Student: The target is the NADH:ubiquinone oxidoreductase 24 kD subunit from Halobacteroidaceae.

Its sequence is: MNEITVCVGSSCHLKGAPQIIKKLKKLVRRYDLETEVNLSASFCLGCCTEGVIVKFDEEIITNVSPDNIVDIFYSQLEGEI

The starting antibody Fv is: VH: QVQLQESGPGLVKPSETLSLTCTVSGFSVSDGVWHWVRQAPGKGLEWLGVINNKGRTRYNTPFTSRLTISVDTSKNQFSLKLSSVTAADTAVYYCARAEHLAFGHWGQGTLVTVSS VL: EIVLTQSPDFQSVTPKEKVTITCRASQSVVAGLHWYQQKPDQSPKLLIKHVDSLQSGIPSRFSGSGSGTDFTLTINSLEAEDAATYYCQQTKRYPYTFGQGTKLEIK

Folding the sequences together gives this model.
């Protein structure tokens, strides 16, 4: 896990992108990954109809919210066996 | 309500293969990260291995040549096979689900005795 | 392999007293340290994940603290039902490892 990109377009902003970024920053810091993981923002084209888009390296995850981002982060971390 | 239940033979002869199945209910086995842990009588917990949601496995060092963990999505199960068993493999075997790396759900455990 | 060493191995405790169990890691596990309770003939039960995150349904008398290599489980007012063996676990590195256990008994 080297790159995490959060959509910050205006629709994604209203659907919780800022809160998602805040939670991701806490997780990256808690696991001492601040030098290994690049957390960035992008103005996604084609806004989510139901949630925020977050990209983990080459994998795109849809329907992300502040309520599920913690689960998604750990699933990505556990998938790196 | 996620529930895990171990099943399999309670008695296995030395040199044979110990085979256990964990049946998962309330959650899709293909979406989880699944662990096996064992506990010899009167002893502590020993992590055996994991299979993740991408089907990849990692085994504890002493077991790399003898242990296989696999998933059967059609039955919503995952399983453990431990070959060439000895009396030292006598233990209660637990299946568990990872929940943010920690093991939040456990089966009730099944005792496997290795004896002639 | 990261070795977790618990202290004490055994403790007999009077109800209502404060109990402290320590777990020392042979190298930093950062926040990848969890605590389990196991009663006789039962499965382990997750009490605390990630050092200090108390699990739903666990009494508030349980708390966790520490960082890096030194961790503590605290029971602030012991109850009879807390008689059990307690294990710390690290999930920072494979292979995952458990401490040797701390058995608590009621006087």
């Amino acid at each position: 896990m080297n790159e995490i990109t959060v959509c910050v377009g205006s629709s994604c902003h209203l659907k919780g992108a800022p809160q998602i970024i805040k939670k991701l920053k806490k997780l990256v810091r808690r696991y001492d990954l601040e030098t290994e993981v690049n957390l960035s923002a992008s103005f996604c084209l084609g806004c989510c109809t139901e949630g925020v888009i977050v990209k983990f390296d080459e994998e795109i995850i849809t329907n992300v919210s502040p309520d599920n981002i913690v689960d998604i982060f750990y699933s990505q971390l556990e998938g790196e066996i | 309500q996620v529930q895990l239940q171990e099943s399999g033979p309670g008695l296995v002869k030395p040199s044979e293969t110990l085979s256990l199945t964990c049946t998962v209910s309330g959650f899709s086995v293909s979406d989880g990260v699944w662990h096996w842990v064992r506990q010899a009588p009167g002893k502590g917990l020993e992590w055996l291995g994991v299979i993740n949601n991408k089907g990849r496995t990692r085994y504890n060092t002493p077991f790399t040549s003898r242990l296989t963990i696999s998933v059967d999505t059609s039955k919503n199960q995952f399983s453990l096979k431990l070959s060439s068993v000895t009396a030292a493999d006598t233990a209660v075997y637990y299946c568990a689900r990872a929940e943010h790396l920690a093991f939040g759900h456990w089966g009730q455990g099944t005792l496997v005795t290795v004896s002639s | 392999e990261i070795v977790l060493t618990q202290s004490p191995d055994f403790q007999s405790v009077t109800p209502k007293e404060k109990v402290t169990i320590t777990c020392r890691a042979s190298q930093s596990v950062v926040a990848g340290l969890h605590w389990y309770q196991q009663k006789p003939d039962q499965s382990p039960k997750l009490l605390i994940k990630h050092v200090d995150s108390l699990q739903s349904g666990i009494p508030s008398r349980f708390s966790g603290s520490g960082s890096g290599t030194d961790f503590t489980l605290t029971i602030n007012s012991l109850e009879a039902e807390d008689a059990a063996t307690y294990y710390c676990q690290q999930t920072k590195r494979y292979p995952y490892t458990f401490g040797q256990g701390t058995k608590l008994e009621i006087k």

Tutor: All the structures and binding effects here come from computation rather than measurement.

Student: Numbering sequentially along each chain, the first step is heavy-chain R56Q. What does it do?

Tutor: The arginine only grazes target I81. With glutamine, predicted binding is about the same, so the starting design remains the running best. The new residue brushes target G79 and I81. Elsewhere, light-chain V30 gains contact with target Y31, while heavy-chain N52 loses a hydrogen bond to the backbone of target E78. The arginine seems to contribute little in this setting.

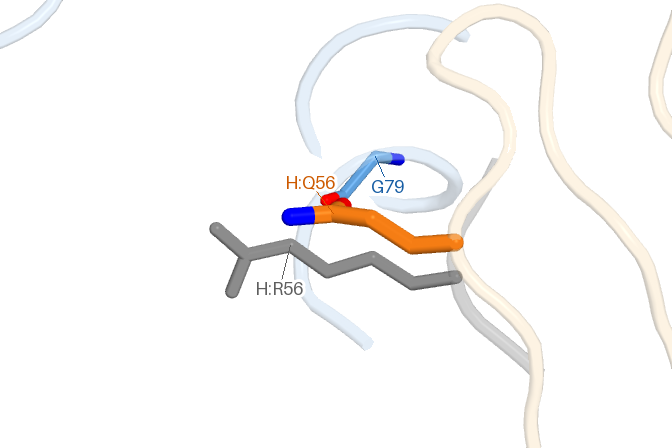
Heavy-chain R56Q beside target G79, with the old side chain gray, the new one orange and the target blue. Each close-up shows one of several predicted models, with close polar atoms joined by dashes; the text counts only contacts that most of the models share.

Student: What about heavy-chain L101K?

Tutor: This CDR-H3 leucine rests against target Y31, Y74 and E78, and its backbone hydrogen-bonds to E78. The variant is predicted to bind much more weakly and is set aside. It has no reliable placement on the target, so its contacts are unknown. Burying a charge beside aromatic rings is probably costly, even with a glutamate nearby.

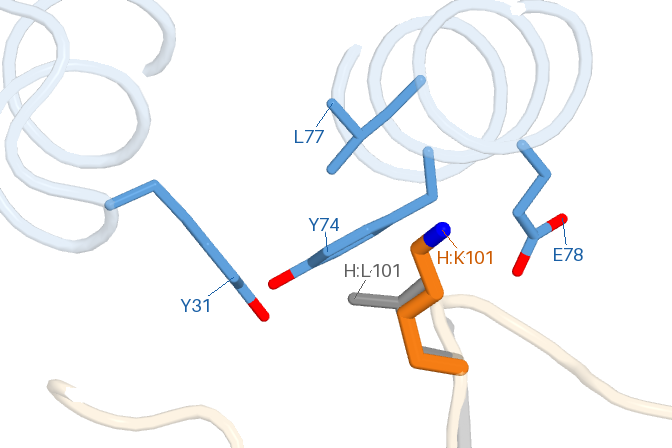
Heavy-chain L101K laid onto the earlier design's pose, with target Y31, Y74, L77 and E78.

Student: And next door, heavy-chain H100S?

Tutor: The histidine lies against target V70 and Y74 and hydrogen-bonds to D71. With serine, the antibody is predicted to bind more weakly, so histidine stays. The modelled complex is too uncertain to read, but serine may be too short to reach those partners.

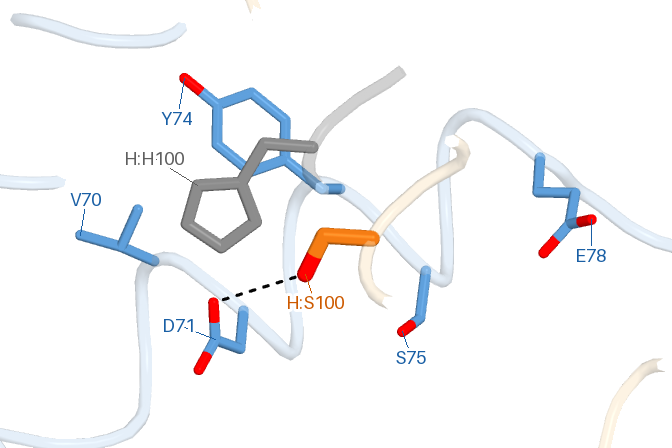
Heavy-chain H100S with target V70, D71, Y74, S75 and E78.

Student: How does heavy-chain N53H fare?

Tutor: The asparagine, in CDR-H2, makes only glancing contact with target S75. This variant is predicted to bind more tightly and becomes the running best. Histidine hydrogen-bonds to both the side chain and backbone of target S75, and sits against S75 and E78. Its ring likely helps by offering polar atoms and a flat packing surface to this helix.

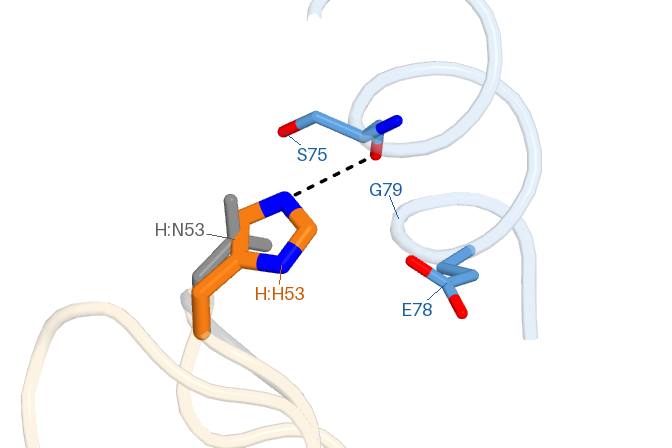
Heavy-chain N53H near target S75, E78 and G79.

Student: With that in place, what does heavy-chain H100G do?

Tutor: Here the histidine hydrogen-bonds to target D71 and leans on Y74. The glycine version is predicted to bind more weakly and is dropped. Its backbone bonds to target E78, but the ring's contacts are gone, and heavy-chain H53 loses part of its hold on target S75. Gains elsewhere, including a salt bridge from light-chain D52 to target R30, apparently cannot compensate.

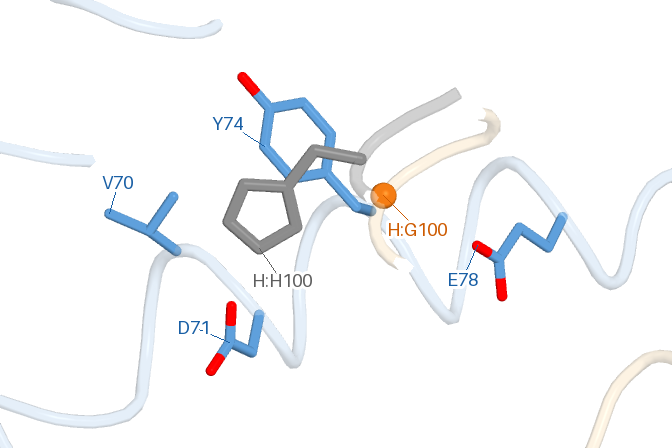
Heavy-chain H100G with target V70, D71, Y74 and E78.

Student: What happens with heavy-chain H53T?

Tutor: It replaces the histidine that bonds to target S75 and touches E78. The prediction is weaker binding, so the running best keeps histidine. Threonine makes no lasting contact with the target, although light-chain D52 again pairs with target R30. Both threonine and asparagine can form hydrogen bonds, which suggests that reach and shape matter here as well as polarity.

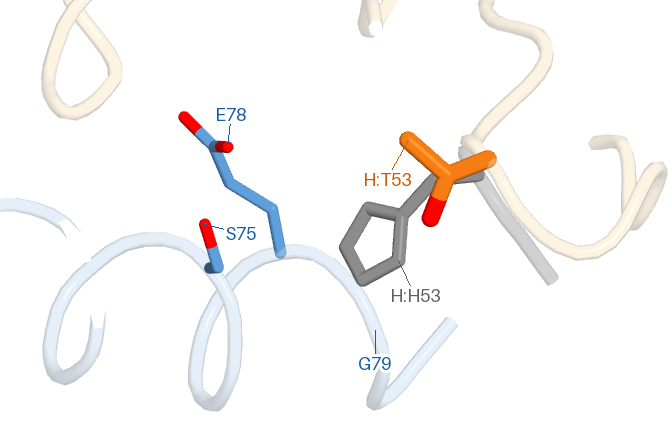
Heavy-chain H53T near target S75, E78 and G79.

Student: And light-chain Y94H?

Tutor: This CDR-L3 tyrosine meets I81, the last residue of the target sequence. Predicted binding is essentially unchanged, and the mutation is not carried forward. Histidine also meets target I81, though heavy-chain H53 loses its packing against target S75 and E78. One ring seems able to stand in for the other.

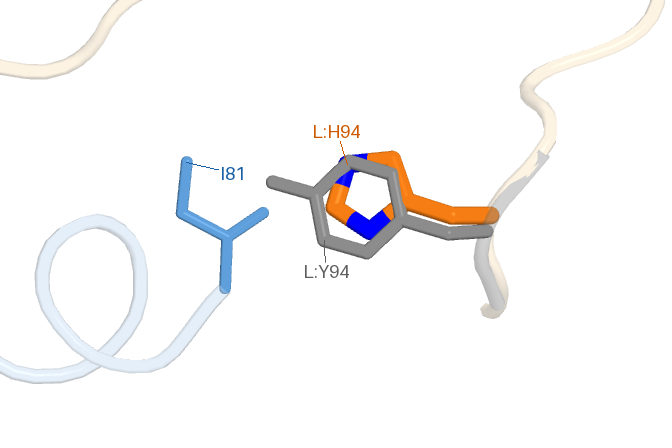
Light-chain Y94H beside target I81.

Student: What about light-chain Y94R at the same position?

Tutor: Again the tyrosine starts against target I81. With arginine the design is predicted to bind more weakly, so tyrosine remains. Arginine still touches that isoleucine, and the contacts do not explain the difference. Possibly a ring suits this hydrophobic partner better than a flexible, charged chain does.

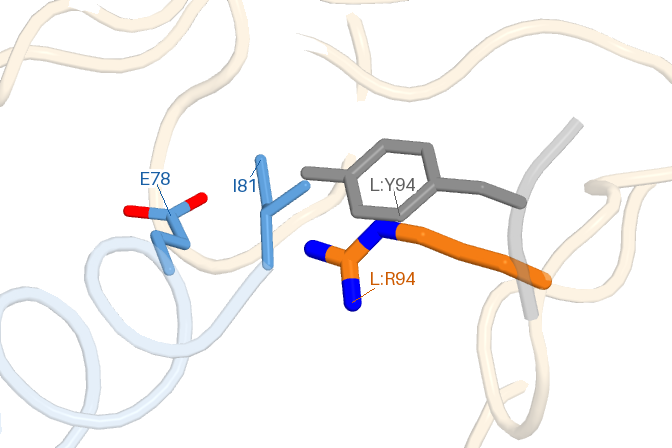
Light-chain Y94R with target E78 and I81.

Student: How does heavy-chain L101W turn out?

Tutor: In the running best, the leucine nestles among target Y31, Y74, L77 and E78, with its backbone bonded to E78. The tryptophan variant is predicted to bind far more weakly and is discarded. It keeps all those contacts, and light-chain H50 gains packing against target Y31, but heavy-chain H53 loses its packing against target S75 and E78. The bulky ring may shift the fit, so touching the same residues need not mean fitting them equally well.

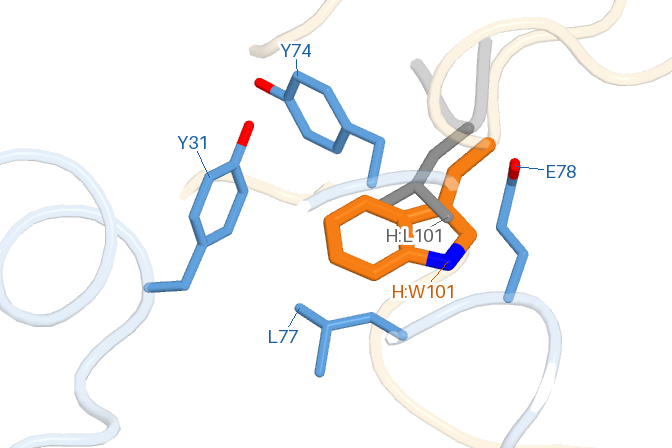
Heavy-chain L101W among target Y31, Y74, L77 and E78.

Student: What does heavy-chain H100S do now that heavy-chain N53H is present?

Tutor: The histidine being replaced bonds to target D71 and rests on Y74. Against this running best, the variant is predicted to bind much more weakly, and it is not kept. Once more there is no trustworthy bound arrangement. Taken with glycine, this suggests that small residues cannot do the ring's work.

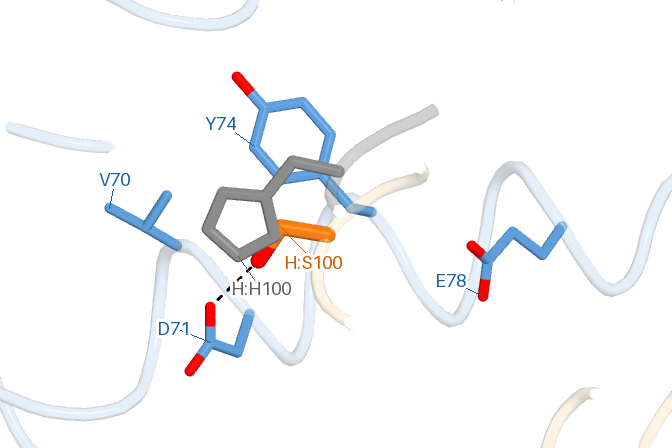
Heavy-chain H100S with target V70, D71, Y74 and E78.

Student: The next step is light-chain G32F. What changes?

Tutor: This CDR-L1 glycine has no consistent contact with the target. With phenylalanine, the antibody is predicted to bind more tightly, giving a new running best. The ring settles against target Y31 and L77, probably covering hydrophobic surface that glycine cannot reach. Its neighbours adjust: light-chain A31 and H50 gain packing against target Y31, while heavy-chain L101 and light-chain K92 lose contacts with it. Farther off, heavy-chain R56 now rests against target I81.

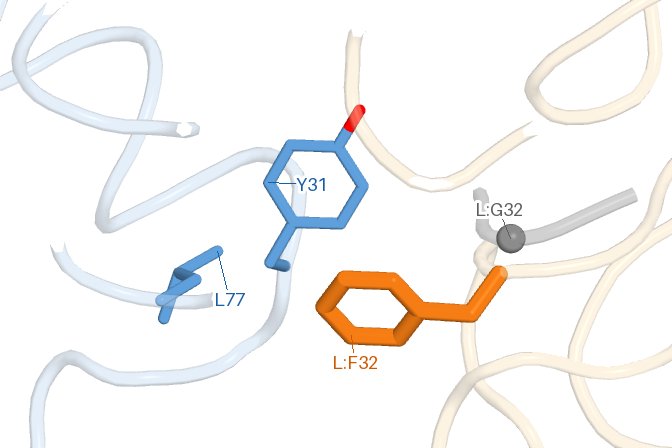
Light-chain G32F beside target Y31 and L77.

Student: What is the effect of heavy-chain N52D?

Tutor: The asparagine, in CDR-H2, hydrogen-bonds to the backbone of target E78 and G79 and touches I81. Aspartate is predicted to weaken binding, so asparagine is retained. The contact with target I81 survives, but both bonds vanish. Despite some new contacts nearby, heavy-chain H53 also loses its bonds to target S75, and heavy-chain K54 its salt bridge to target E59. A likely cause is that aspartate, though similar in shape, cannot donate hydrogen bonds to backbone carbonyls.

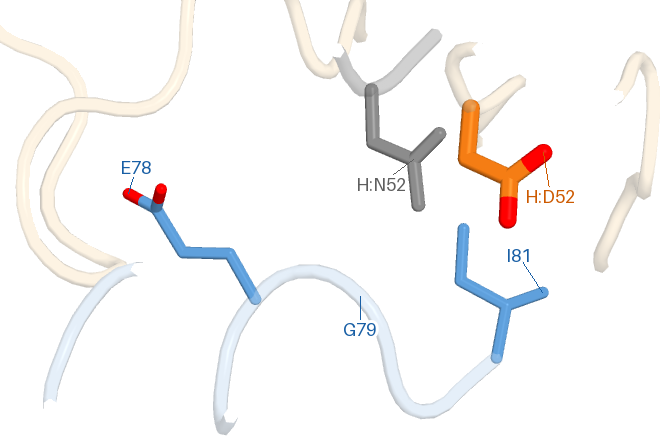
Heavy-chain N52D with target E78, G79 and I81.

Student: And heavy-chain E99R?

Tutor: This CDR-H3 glutamate just skims target E78. The arginine variant is predicted to bind far more weakly, and the running best stands. A positive charge might seem suited to target D71 and E78, yet arginine hardly reaches either. Meanwhile, heavy-chain N52 and H53 lose their bonds to the target backbone, so the cost may come from disturbing the neighbouring loop.

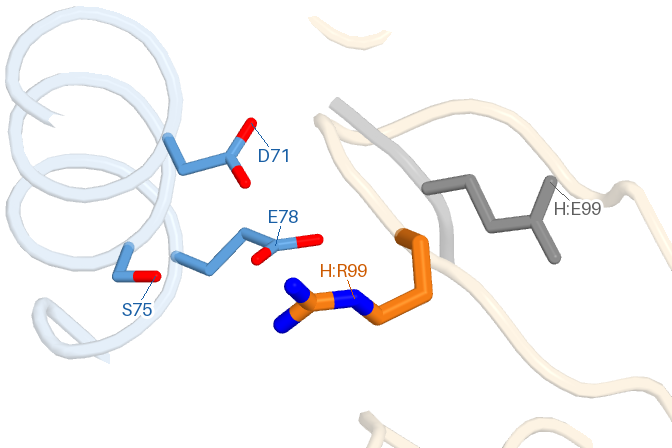
Heavy-chain E99R near target D71, S75 and E78.

Student: What comes of heavy-chain A98H?

Tutor: The alanine, also in CDR-H3, has only marginal contact with target E78. Much weaker binding is predicted, so alanine stays. The variant cannot be placed with confidence, which leaves the cause open. There may simply be no room for a ring at the base of this loop.

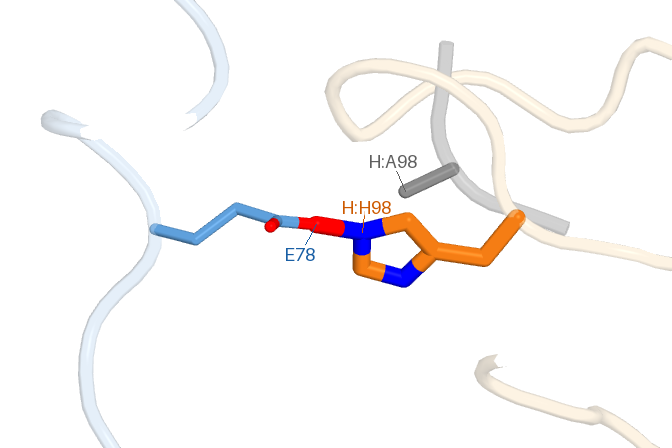
Heavy-chain A98H beside target E78.

Student: How about light-chain F32Y?

Tutor: The phenylalanine lies against target Y31 and L77. With tyrosine, the design is predicted to bind more weakly, and phenylalanine carries on. The new ring keeps target Y31 but loses L77, and heavy-chain R56 slips off target I81. The added hydroxyl plausibly fits poorly in this hydrophobic spot.

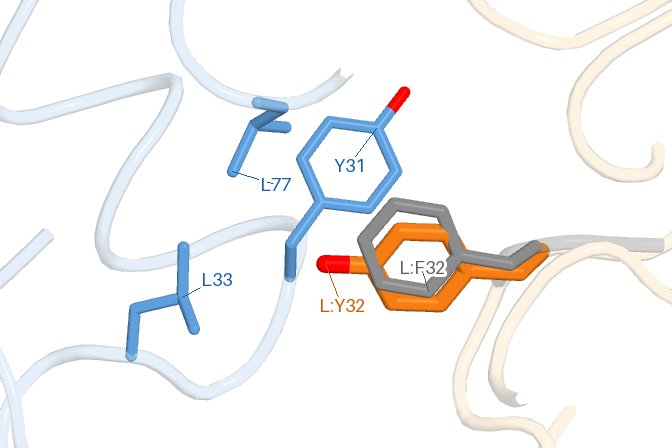
Light-chain F32Y with target Y31, L33 and L77.

Student: What does light-chain V30S do?

Tutor: This CDR-L1 valine touches target Y31 and D32. The serine variant is predicted to bind more tightly and takes over as the running best. Serine stays against target Y31 and hydrogen-bonds to its backbone and to D32, while light-chain A31 regains contact with target R30. A small hydroxyl probably suits this polar end of the helix, satisfying groups that valine could only cover.

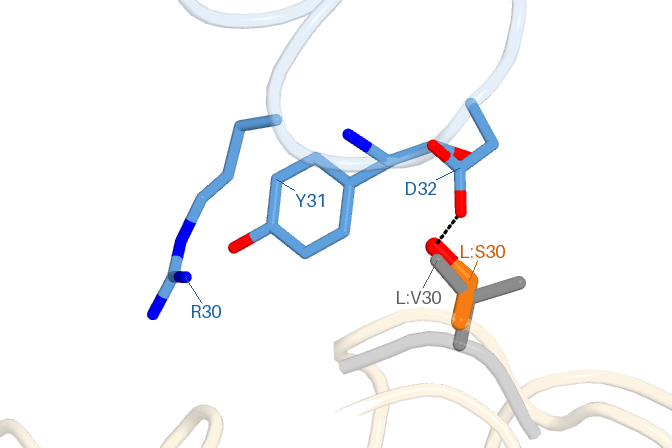
Light-chain V30S near target R30, Y31 and D32.

Student: Which design is best overall?

Tutor: The one carrying heavy-chain N53H with light-chain G32F and V30S. It is predicted to bind much more tightly than the start, with moderate confidence in the modelled interface.

Its sequence is: VH: QVQLQESGPGLVKPSETLSLTCTVSGFSVSDGVWHWVRQAPGKGLEWLGVINHKGRTRYNTPFTSRLTISVDTSKNQFSLKLSSVTAADTAVYYCARAEHLAFGHWGQGTLVTVSS VL: EIVLTQSPDFQSVTPKEKVTITCRASQSVSAFLHWYQQKPDQSPKLLIKHVDSLQSGIPSRFSGSGSGTDFTLTINSLEAEDAATYYCQQTKRYPYTFGQGTKLEIK

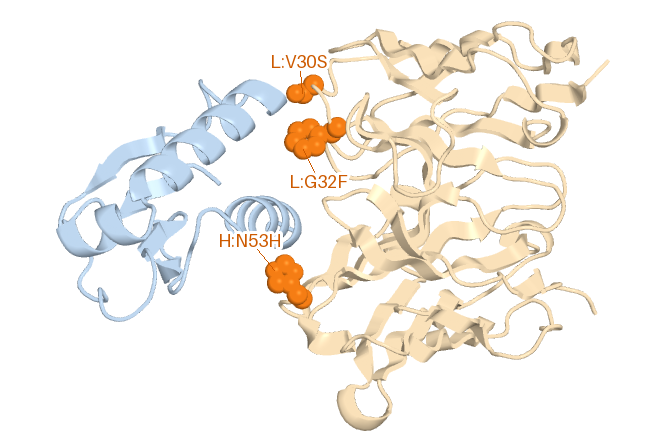
The whole final complex, with the target pale blue, the binder pale orange and side chains that differ from the start as orange spheres.

Student: So what does this target want from a binder?

Tutor: Along target D71 to I81, the predictions favor histidine at heavy-chain 100 for target D71 and Y74, and a medium-sized hydrophobic residue, leucine, at heavy-chain 101 for target L77 and E78. They also favor a hydrogen-bond donor, asparagine, at heavy-chain 52 for the target backbone, histidine at heavy-chain 53 for target S75, and a ring at light-chain 94 for target I81. Around target Y31, they prefer a nonpolar ring at light-chain 32 and a small hydroxyl at light-chain 30.

They disfavor lysine or tryptophan at heavy-chain 101, small residues at heavy-chain 100 and 53, and aspartate at heavy-chain 52. The same goes for tyrosine in place of light-chain F32 and arginine at light-chain 94. Histidine at heavy-chain 98 and arginine at heavy-chain 99 are also predicted to weaken binding greatly, even though the residues they replace scarcely meet the target.